# Substitutions in a nanobody against an ArsR family regulator

The target is an ArsR family DNA-binding transcriptional regulator from Actinomycetota.

Target sequence: MIPEQEAFDALADPTRRAILDLLATHDELPAGEIADRIGHVGRTAVSSHLRILRKSGLITERREGRYRYLSLQPDGPMRAAAAFLQGLLDSALPSPLPSGTEPVVGSNGDATSGTAAEDNRQTA

Starting nanobody, numbered sequentially along the chain: QVQLVESGGGLVQPGGSLRLSCAASGFFSIFAVMNWVRQPPGKGLEWVSAIFGLTRKTYYADSVEGRFTIIRDNDKKMVYLQMTSLKTEDTAVYYCARVGLFALLLSSAEIEPEGQGTQVTVSS

Backbone model:
């Protein structure tokens, strides 16, 4: 079994990709907090996803007492997968922008409706 | 806590130059894509530029290509935006932002400012 294949198999699931992005933008997180932040998916499913990510070498776990803390594994399969995907953007894609990114009114919006009715596809 | 602090904005004349800085405190992952976005007066957020942590490859919106340069210093946890040949259309609050690799690649990224931003005003 090729370790890269196991890593890419683990990346096939959108919840697992969301977990990896969460860990890329935060330091280590407790498993409970990961489950809370991915809370639109069942908590048991999140625990199963964390196990898959750990077994594939993409994340690592540090235990301290009864708490488990998860973080990206900086070497091995995660680095290889990230470099590969970044390289594809460099070499193959004609688009000058990350496609589909829409501005979101973030912390400066209070009780706004959050309606994004503006259509940004007026060109082409 | 707030982890990104933008600075270096100010009032400049058309054709002028400015260098914006973004200081990350705490966690600064090579697996996160760093971005500059801006909010012109009365408008939503516009994506400006991105730089990858591993490959250091850079990307720019068409409106700023050739005039702006994004720079990333992983050791100092800094991102810069060197702006030249400024136009009145560049007037905006500029924010740096972290985006997960997969959210960016899959056009599902919602770029949310983490800091207060820095005001750039280009006016005669």
């Amino acid at each position: 079994m090729i370790p890269e294949q196991e890593a890419f198999d683990a990346l096939a699931d959108p919840t697992r990709r969301a977990i990896l992005d969460l860990l890329a933008t935060h330091d280590e997180l407790p498993a409970g907090e990961i489950a809370d932040r991915i809370g639109h998916v069942g908590r048991t499913a999140v625990s199963s996803h964390l196990r898959i990510l750990r077994k594939s070498g993409l994340i690592t776990e540090r235990r301290e007492g009864r708490y488990r803390y998860l973080s990206l594994q900086p070497d091995g399969p995660m680095r290889a997968a990230a470099a590969f995907l970044q390289g594809l953007l460099d070499s193959a894609l004609p688009s000058p922008l990350p496609s589909g990114t829409e501005p979101v009114v973030g912390s400066n919006g209070d009780a706004t409706s959050g309606t994004a009715a503006e259509d940004n596809r007026q060109t082409a | 806590q707030v982890q990104l602090v933008e600075s270096g904005g100010g009032l400049v004349q058309p054709g002028g130059s400015l260098r914006l800085s973004c200081a990350a405190s705490g966690f600064f992952s090579i697996f996160a894509v760093m971005n500059w976005v801006r909010q012109p007066p009365g408008k939503g957020l516009e994506w400006v530029s991105a730089i990858f942590g591993l490959t250091r490859k850079t990307y720019y919106a068409d409106s700023v290509e050739g005039r702006f340069t994004i720079i990333r210093d992983n050791d100092k946890k800094m991102v810069y935006l060197q702006m030249t040949s400024l136009k009145t259309e560049d007037t905006a609050v500029y924010y740096c932002a972290r985006v997960g690799l997969f959210a960016l690649l899959l056009s599902s990224a919602e770029i949310e400012p983490e800091g207060q931003g820095t005001q750039v005003t280009v006016s005669s």

All structures here are models, and every effect on binding is an estimate that no experiment has tested.

## Trial 1: Leucine in place of Thr55

The binder's Thr55 rests against target Gln86 and hydrogen-bonds to it through both backbone and side chain. With leucine here, computed binding goes down, and the starting design remains the parent, the design on which the next variant is built. The variant cannot be placed reliably on the target. Losing threonine's hydroxyl is a plausible cause, as is leucine's extra bulk.

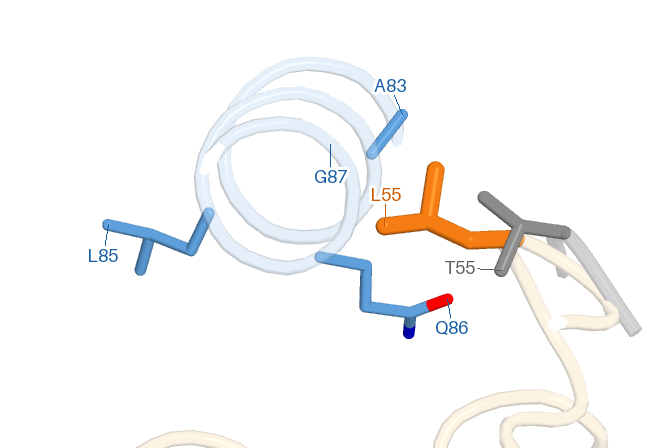
Leucine (orange) in place of Thr55 (gray), overlaid on the parent's pose near target Ala83, Leu85 and Gln86 (blue). Throughout, dashed lines are the polar contacts of just the one model drawn; the discussion ignores those that don't recur across predictions.

## Trial 2: Phenylalanine in place of Leu106

The binder's Leu106 lies against Arg17 in a target helix. Phenylalanine is predicted to strengthen binding, and this variant becomes the parent. The ring also meets Arg17, while the binder shifts and its Leu45 gains contact with target Val105. Since the local partner is unchanged, the benefit may come from the overall repositioning.

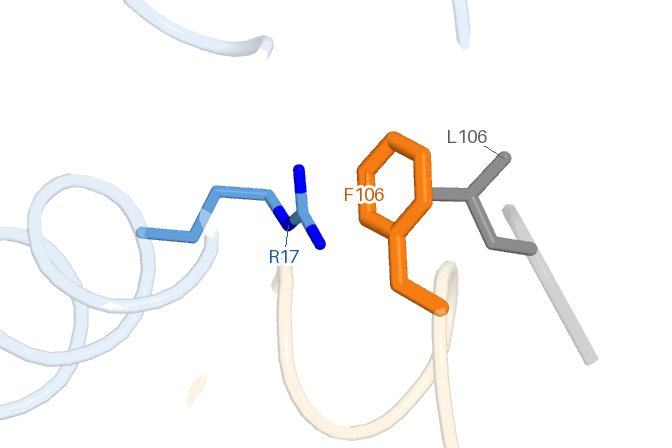
Phenylalanine in place of Leu106, with target Arg17.

## Trial 3: Asparagine in place of Lys57, aspartate in place of Glu112

The binder's Lys57 touches target Asp90, while its Glu112 has no consistent partner. Together the substitutions leave computed binding about level, so the parent stays. Asn57 hydrogen-bonds to Asp90, Asp112 grazes target Gly106, and a shift separates binder Leu104 from target Leu97. A neutral hydrogen-bond donor may be able to stand in for the positive charge beside Asp90.

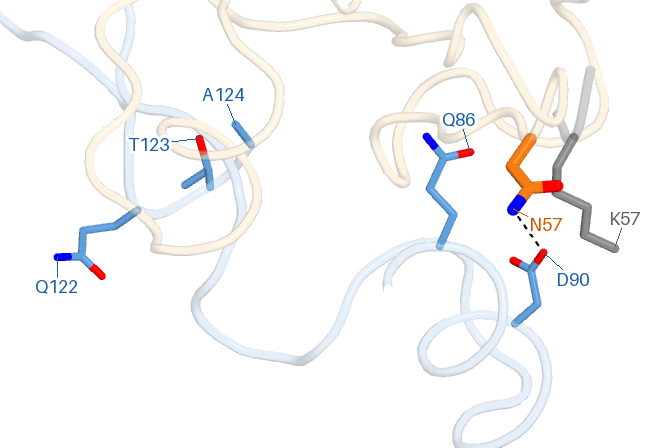
Asparagine in place of Lys57, with target Gln86 and Asp90.

## Trial 4: Isoleucine in place of Tyr59

The parent's Tyr59 hydrogen-bonds to target Asp90 and leans on target Pro96. Isoleucine makes little difference to predicted binding and is not kept. It only brushes target Ser95, and binder Leu104 again loses target Leu97 as the pose moves. The tyrosine's hydrogen bond appears dispensable in this setting.

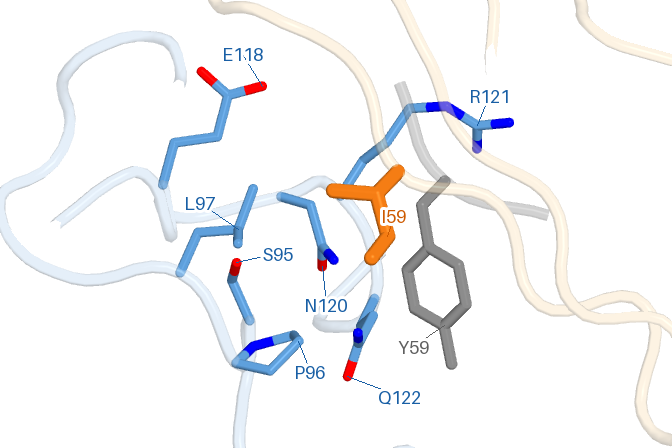
Isoleucine in place of Tyr59, with target Ser95, Pro96 and Leu97.

## Trial 5: Asparagine in place of Phe52

The binder's Phe52 sits against Gln86 on a target helix. Asparagine is predicted to impair binding severely, and the parent is retained. The model finds no trustworthy arrangement for the complex. This parent may depend on the ring's broad surface to settle against the helix, but there are no new contacts to confirm that.

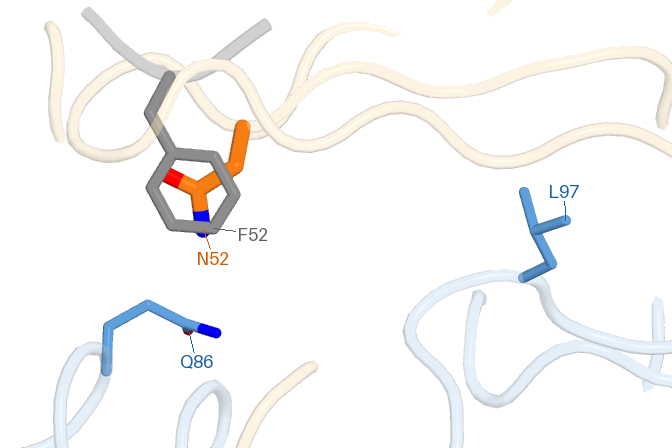
Asparagine in place of Phe52, with target Gln86 and Leu97.

## Trial 6: Leucine in place of Phe27, isoleucine in place of Leu104

The binder's Phe27 spans target Ala24 through Asp27, and its Leu104 touches target Leu97. Computed binding holds roughly steady, and neither substitution is carried forward. Leu27 keeps only Asp27, Ile104 moves to target Pro96, and binder Trp47 and Ile111 both reach target Pro103. These gains may offset the smaller footprint at position 27.

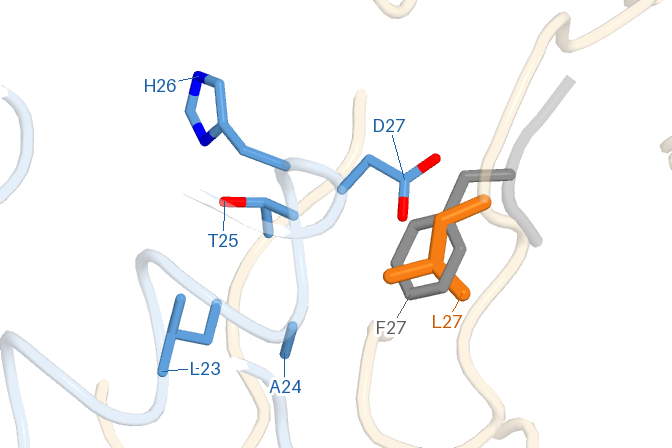
Leucine in place of Phe27, with target Leu23 through Asp27.

## Trial 7: Glutamate in place of Ala103

The binder's Ala103 makes a backbone hydrogen bond to target Asp21. Glutamate is computed to be unfavorable and is dropped. The bond survives a shift in pose, but the new carboxylate sits close to that of Asp21. Repulsion between the two negative charges is the likely cost.

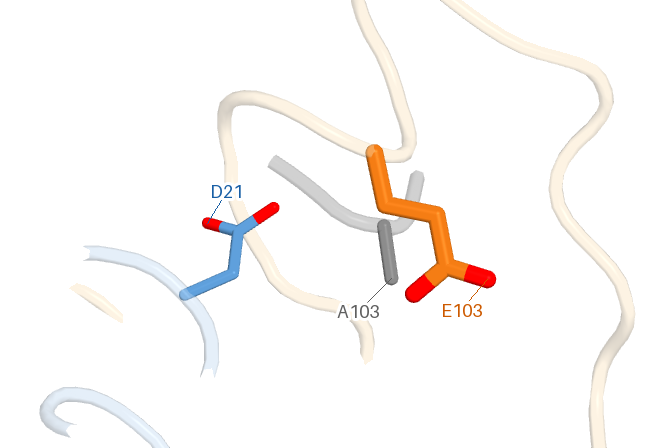
Glutamate in place of Ala103, with target Asp21.

## Trial 8: Methionine in place of Leu101, phenylalanine in place of Leu104

The binder's Leu101 touches target Ala82 and hydrogen-bonds through its backbone to target Asp21, while its Leu104 meets target Leu97. The double variant is predicted to bind more tightly and becomes the parent.

Met101 preserves the leucine's contacts, and Phe104 settles on target Pro103. In the shifted pose, binder Trp47 and Ile111 also meet that proline, and Ile111 forms a backbone-to-backbone hydrogen bond with target Val104. Aromatic rings often pair well with proline, so a closer fit to this loop may explain the gain, though neither substitution can be credited alone.

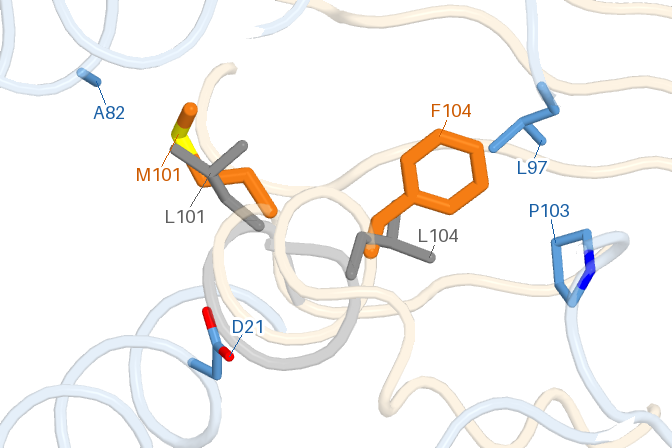
Methionine in place of Leu101 and phenylalanine in place of Leu104, with target Asp21, Ala82, Leu97 and Pro103.

## Trial 9: Asparagine in place of Phe52, on the current parent

The binder's Phe52 still rests on target Gln86. This time asparagine leaves predicted binding essentially unchanged, and the parent stays. Asn52 hydrogen-bonds to Gln86, trading a ring contact for a pairing of amides. The contrast with trial 5 suggests that the substitutions at 101 and 104 make the binder less reliant on this ring.

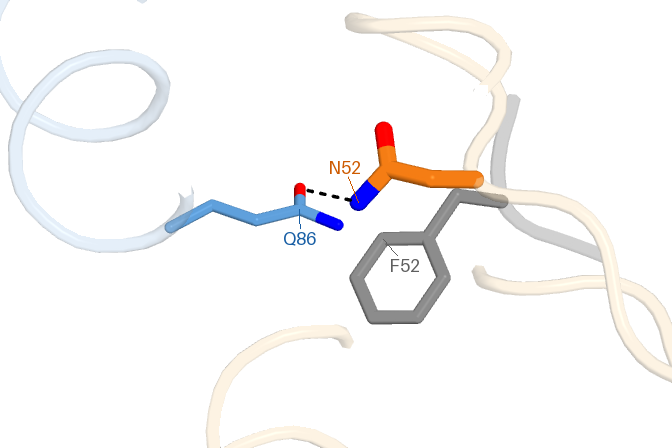
Asparagine in place of Phe52, with target Gln86.

## Trial 10: Lysine in place of Glu112

The binder's Glu112 now lies along target Gly106 and Asn108. Reversing its charge is computed to be about neutral and is not adopted. Lys112 finds no lasting partner, and as the pose moves, binder Trp47 loses target Glu102 and binder Leu105 loses target Leu89. Charge at this position seems to matter little.

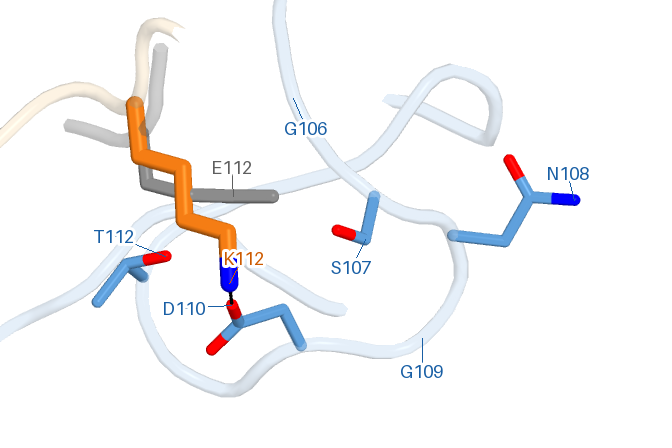
Lysine in place of Glu112, with target Gly106 through Asp110.

## Trial 11: Isoleucine in place of Ser29, histidine in place of Phe102

The binder's Ser29 touches target Ala24. Its Phe102 nestles among target Leu11, Arg17, Leu20, Asp21, Met78 and Leu85, with a backbone hydrogen bond to Asp21. Computed binding goes down sharply with this pair, which is discarded. No dependable pose emerges. The smaller, more polar histidine probably suits that largely hydrophobic pocket poorly, although Ile29 may share the blame.

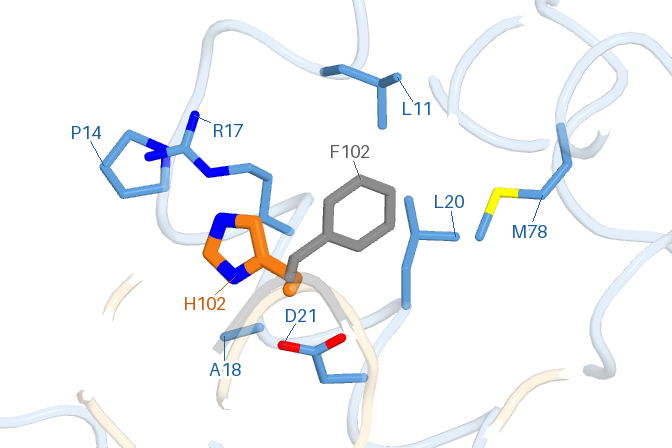
Histidine in place of Phe102, overlaid on the parent's pose among target Leu11, Arg17, Leu20, Asp21 and Met78.

## Trial 12: Aspartate in place of Gly100

The binder's Gly100 makes only glancing contact with target Asp21 and Thr25. Aspartate is predicted to weaken binding greatly, so glycine stays. The variant's position on the target is too uncertain to interpret. An acid beside Asp21 may be repelled, as in trial 7, and any side chain could crowd the site or distort the binder's loop.

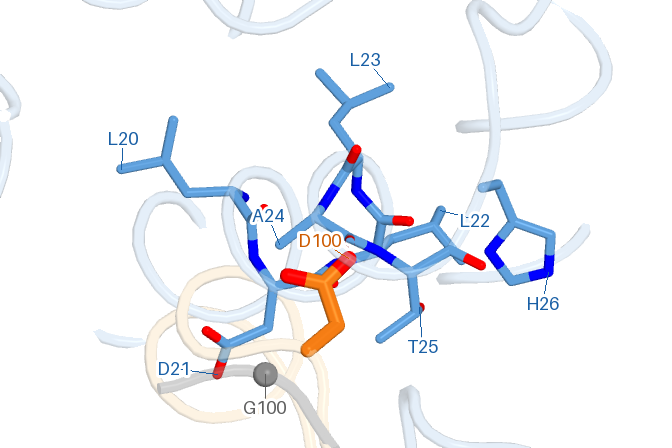
Aspartate in place of binder Gly100, overlaid on the parent's pose beside target Leu20 through His26.

## Trial 13: Methionine in place of Phe106

The binder's Phe106 lies against target Arg17. Predicted binding is much the same with methionine, and the parent keeps its ring. The pose shifts, leaving Met106 without a regular target contact. This argues against a specific attraction between the ring and Arg17 being essential, and leaves the gain in trial 2 without a clear local explanation.

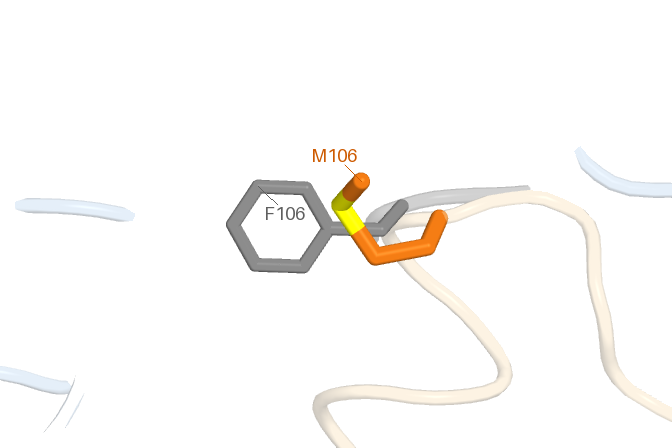
Methionine in place of Phe106, with the parent overlaid on the new pose and no target residue near enough to draw.

## Trial 14: Valine in place of Leu54

The binder's Leu54 contacts Arg79 and Ala83 on a target helix. With valine, computed binding goes up, making this variant the parent. The pose adjusts, and Val54 only skims target Arg79 and Ala82. A shorter side chain might let its neighbors seat more comfortably, but the contacts alone do not explain the result.

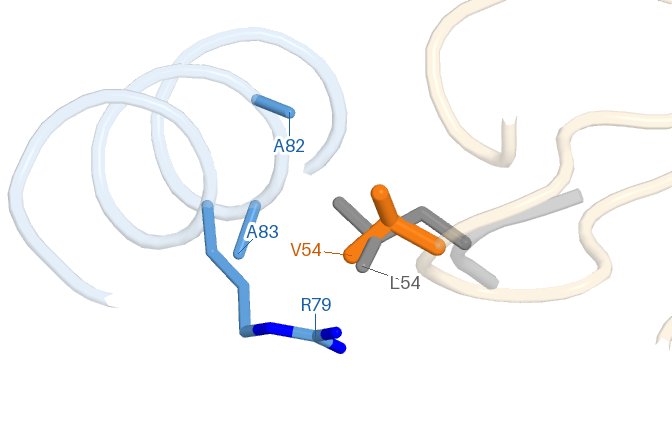
Valine in place of Leu54, with target Arg79, Ala82 and Ala83.

## Trial 15: Aspartate in place of Glu110, proline in place of Ile111

The binder's Glu110 touches target Val104 and Ala111. Its Ile111 meets target Pro103 and shares a backbone hydrogen bond with Val104. The pair has little effect on computed binding and is not retained. Asp110 just reaches target Gly100, and Pro111, which lacks a backbone NH, has no stable partner.

In the altered pose, binder Phe104 gains target Leu97, while binder Leu45 and Phe102 lose target Val105 and Met78, respectively. That these losses are tolerated suggests the target's loop can be accommodated in several ways.

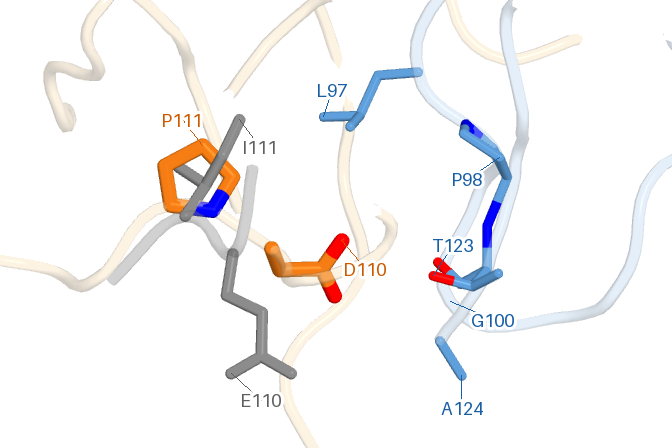
Aspartate in place of Glu110 and proline in place of Ile111, with the parent overlaid on the new pose near target Leu97, Pro98 and Gly100.

## Trial 16: Glutamine in place of Glu112

The parent's Glu112 touches target Gly109. The glutamine variant is predicted to bind about equally well, so the parent stands. Gln112 lightly contacts target Gly106, while a shift brings binder Phe104 to target Leu97 and parts binder Tyr59 from target Leu89. Like aspartate and lysine before it, glutamine points to a permissive position.

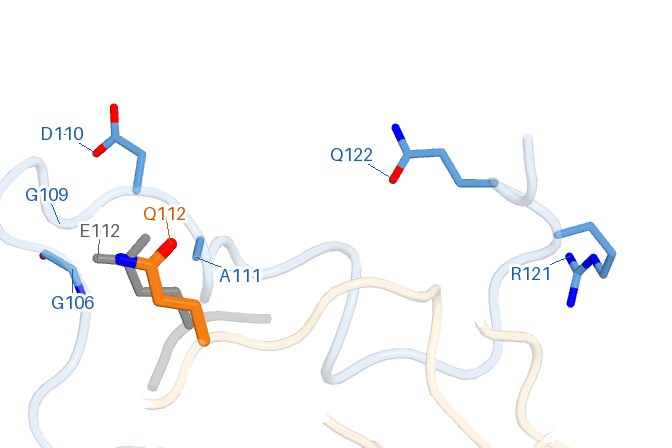
Glutamine in place of Glu112, with target Gly106, Gly109 and Asp110.

## The final design

The best design comes from trial 14 and carries Val54, Met101, Phe104 and Phe106. It is predicted to bind far more tightly than the start, with moderate confidence in the modeled interface.

Final sequence: QVQLVESGGGLVQPGGSLRLSCAASGFFSIFAVMNWVRQPPGKGLEWVSAIFGVTRKTYYADSVEGRFTIIRDNDKKMVYLQMTSLKTEDTAVYYCARVGMFAFLFSSAEIEPEGQGTQVTVSS

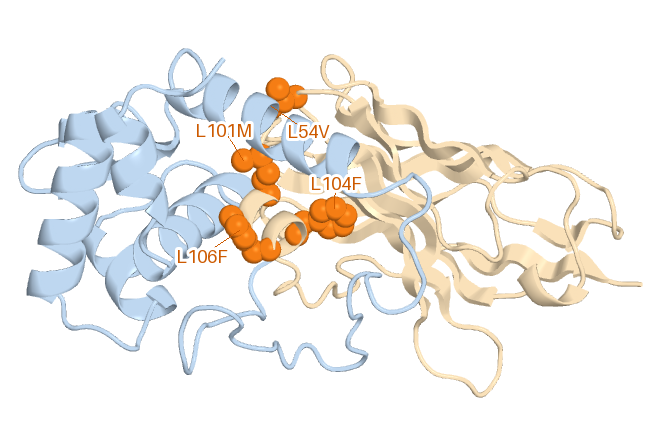
The final complex, with the target pale blue, the binder pale orange and the side chains that differ from the start as orange spheres.

## What this target wants from a binder

The predictions favor a large hydrophobic side chain at binder position 102, where phenylalanine fills the pocket lined by target Leu11, Leu20, Met78 and Leu85. The backbone of binder residues 101 to 103 hydrogen-bonds to target Asp21. Small, uncharged Gly100 and Ala103 suit this stretch of the binder, and acids are best avoided at both.

Along the target helix bearing Arg79 and Gln86, the models prefer hydrogen-bonding threonine at binder position 55 and compact valine at 54, each over leucine. Phenylalanine is the safer choice at 52, since asparagine is tolerated in only one of two parents.

Methionine at binder position 101 and phenylalanine at 104 are favored as a pair, and at 106 phenylalanine outperforms leucine, with methionine a comparable option. Binder positions 27, 57, 59 and 110 to 112 accept the replacements tried with little predicted effect, so they appear to offer the most freedom.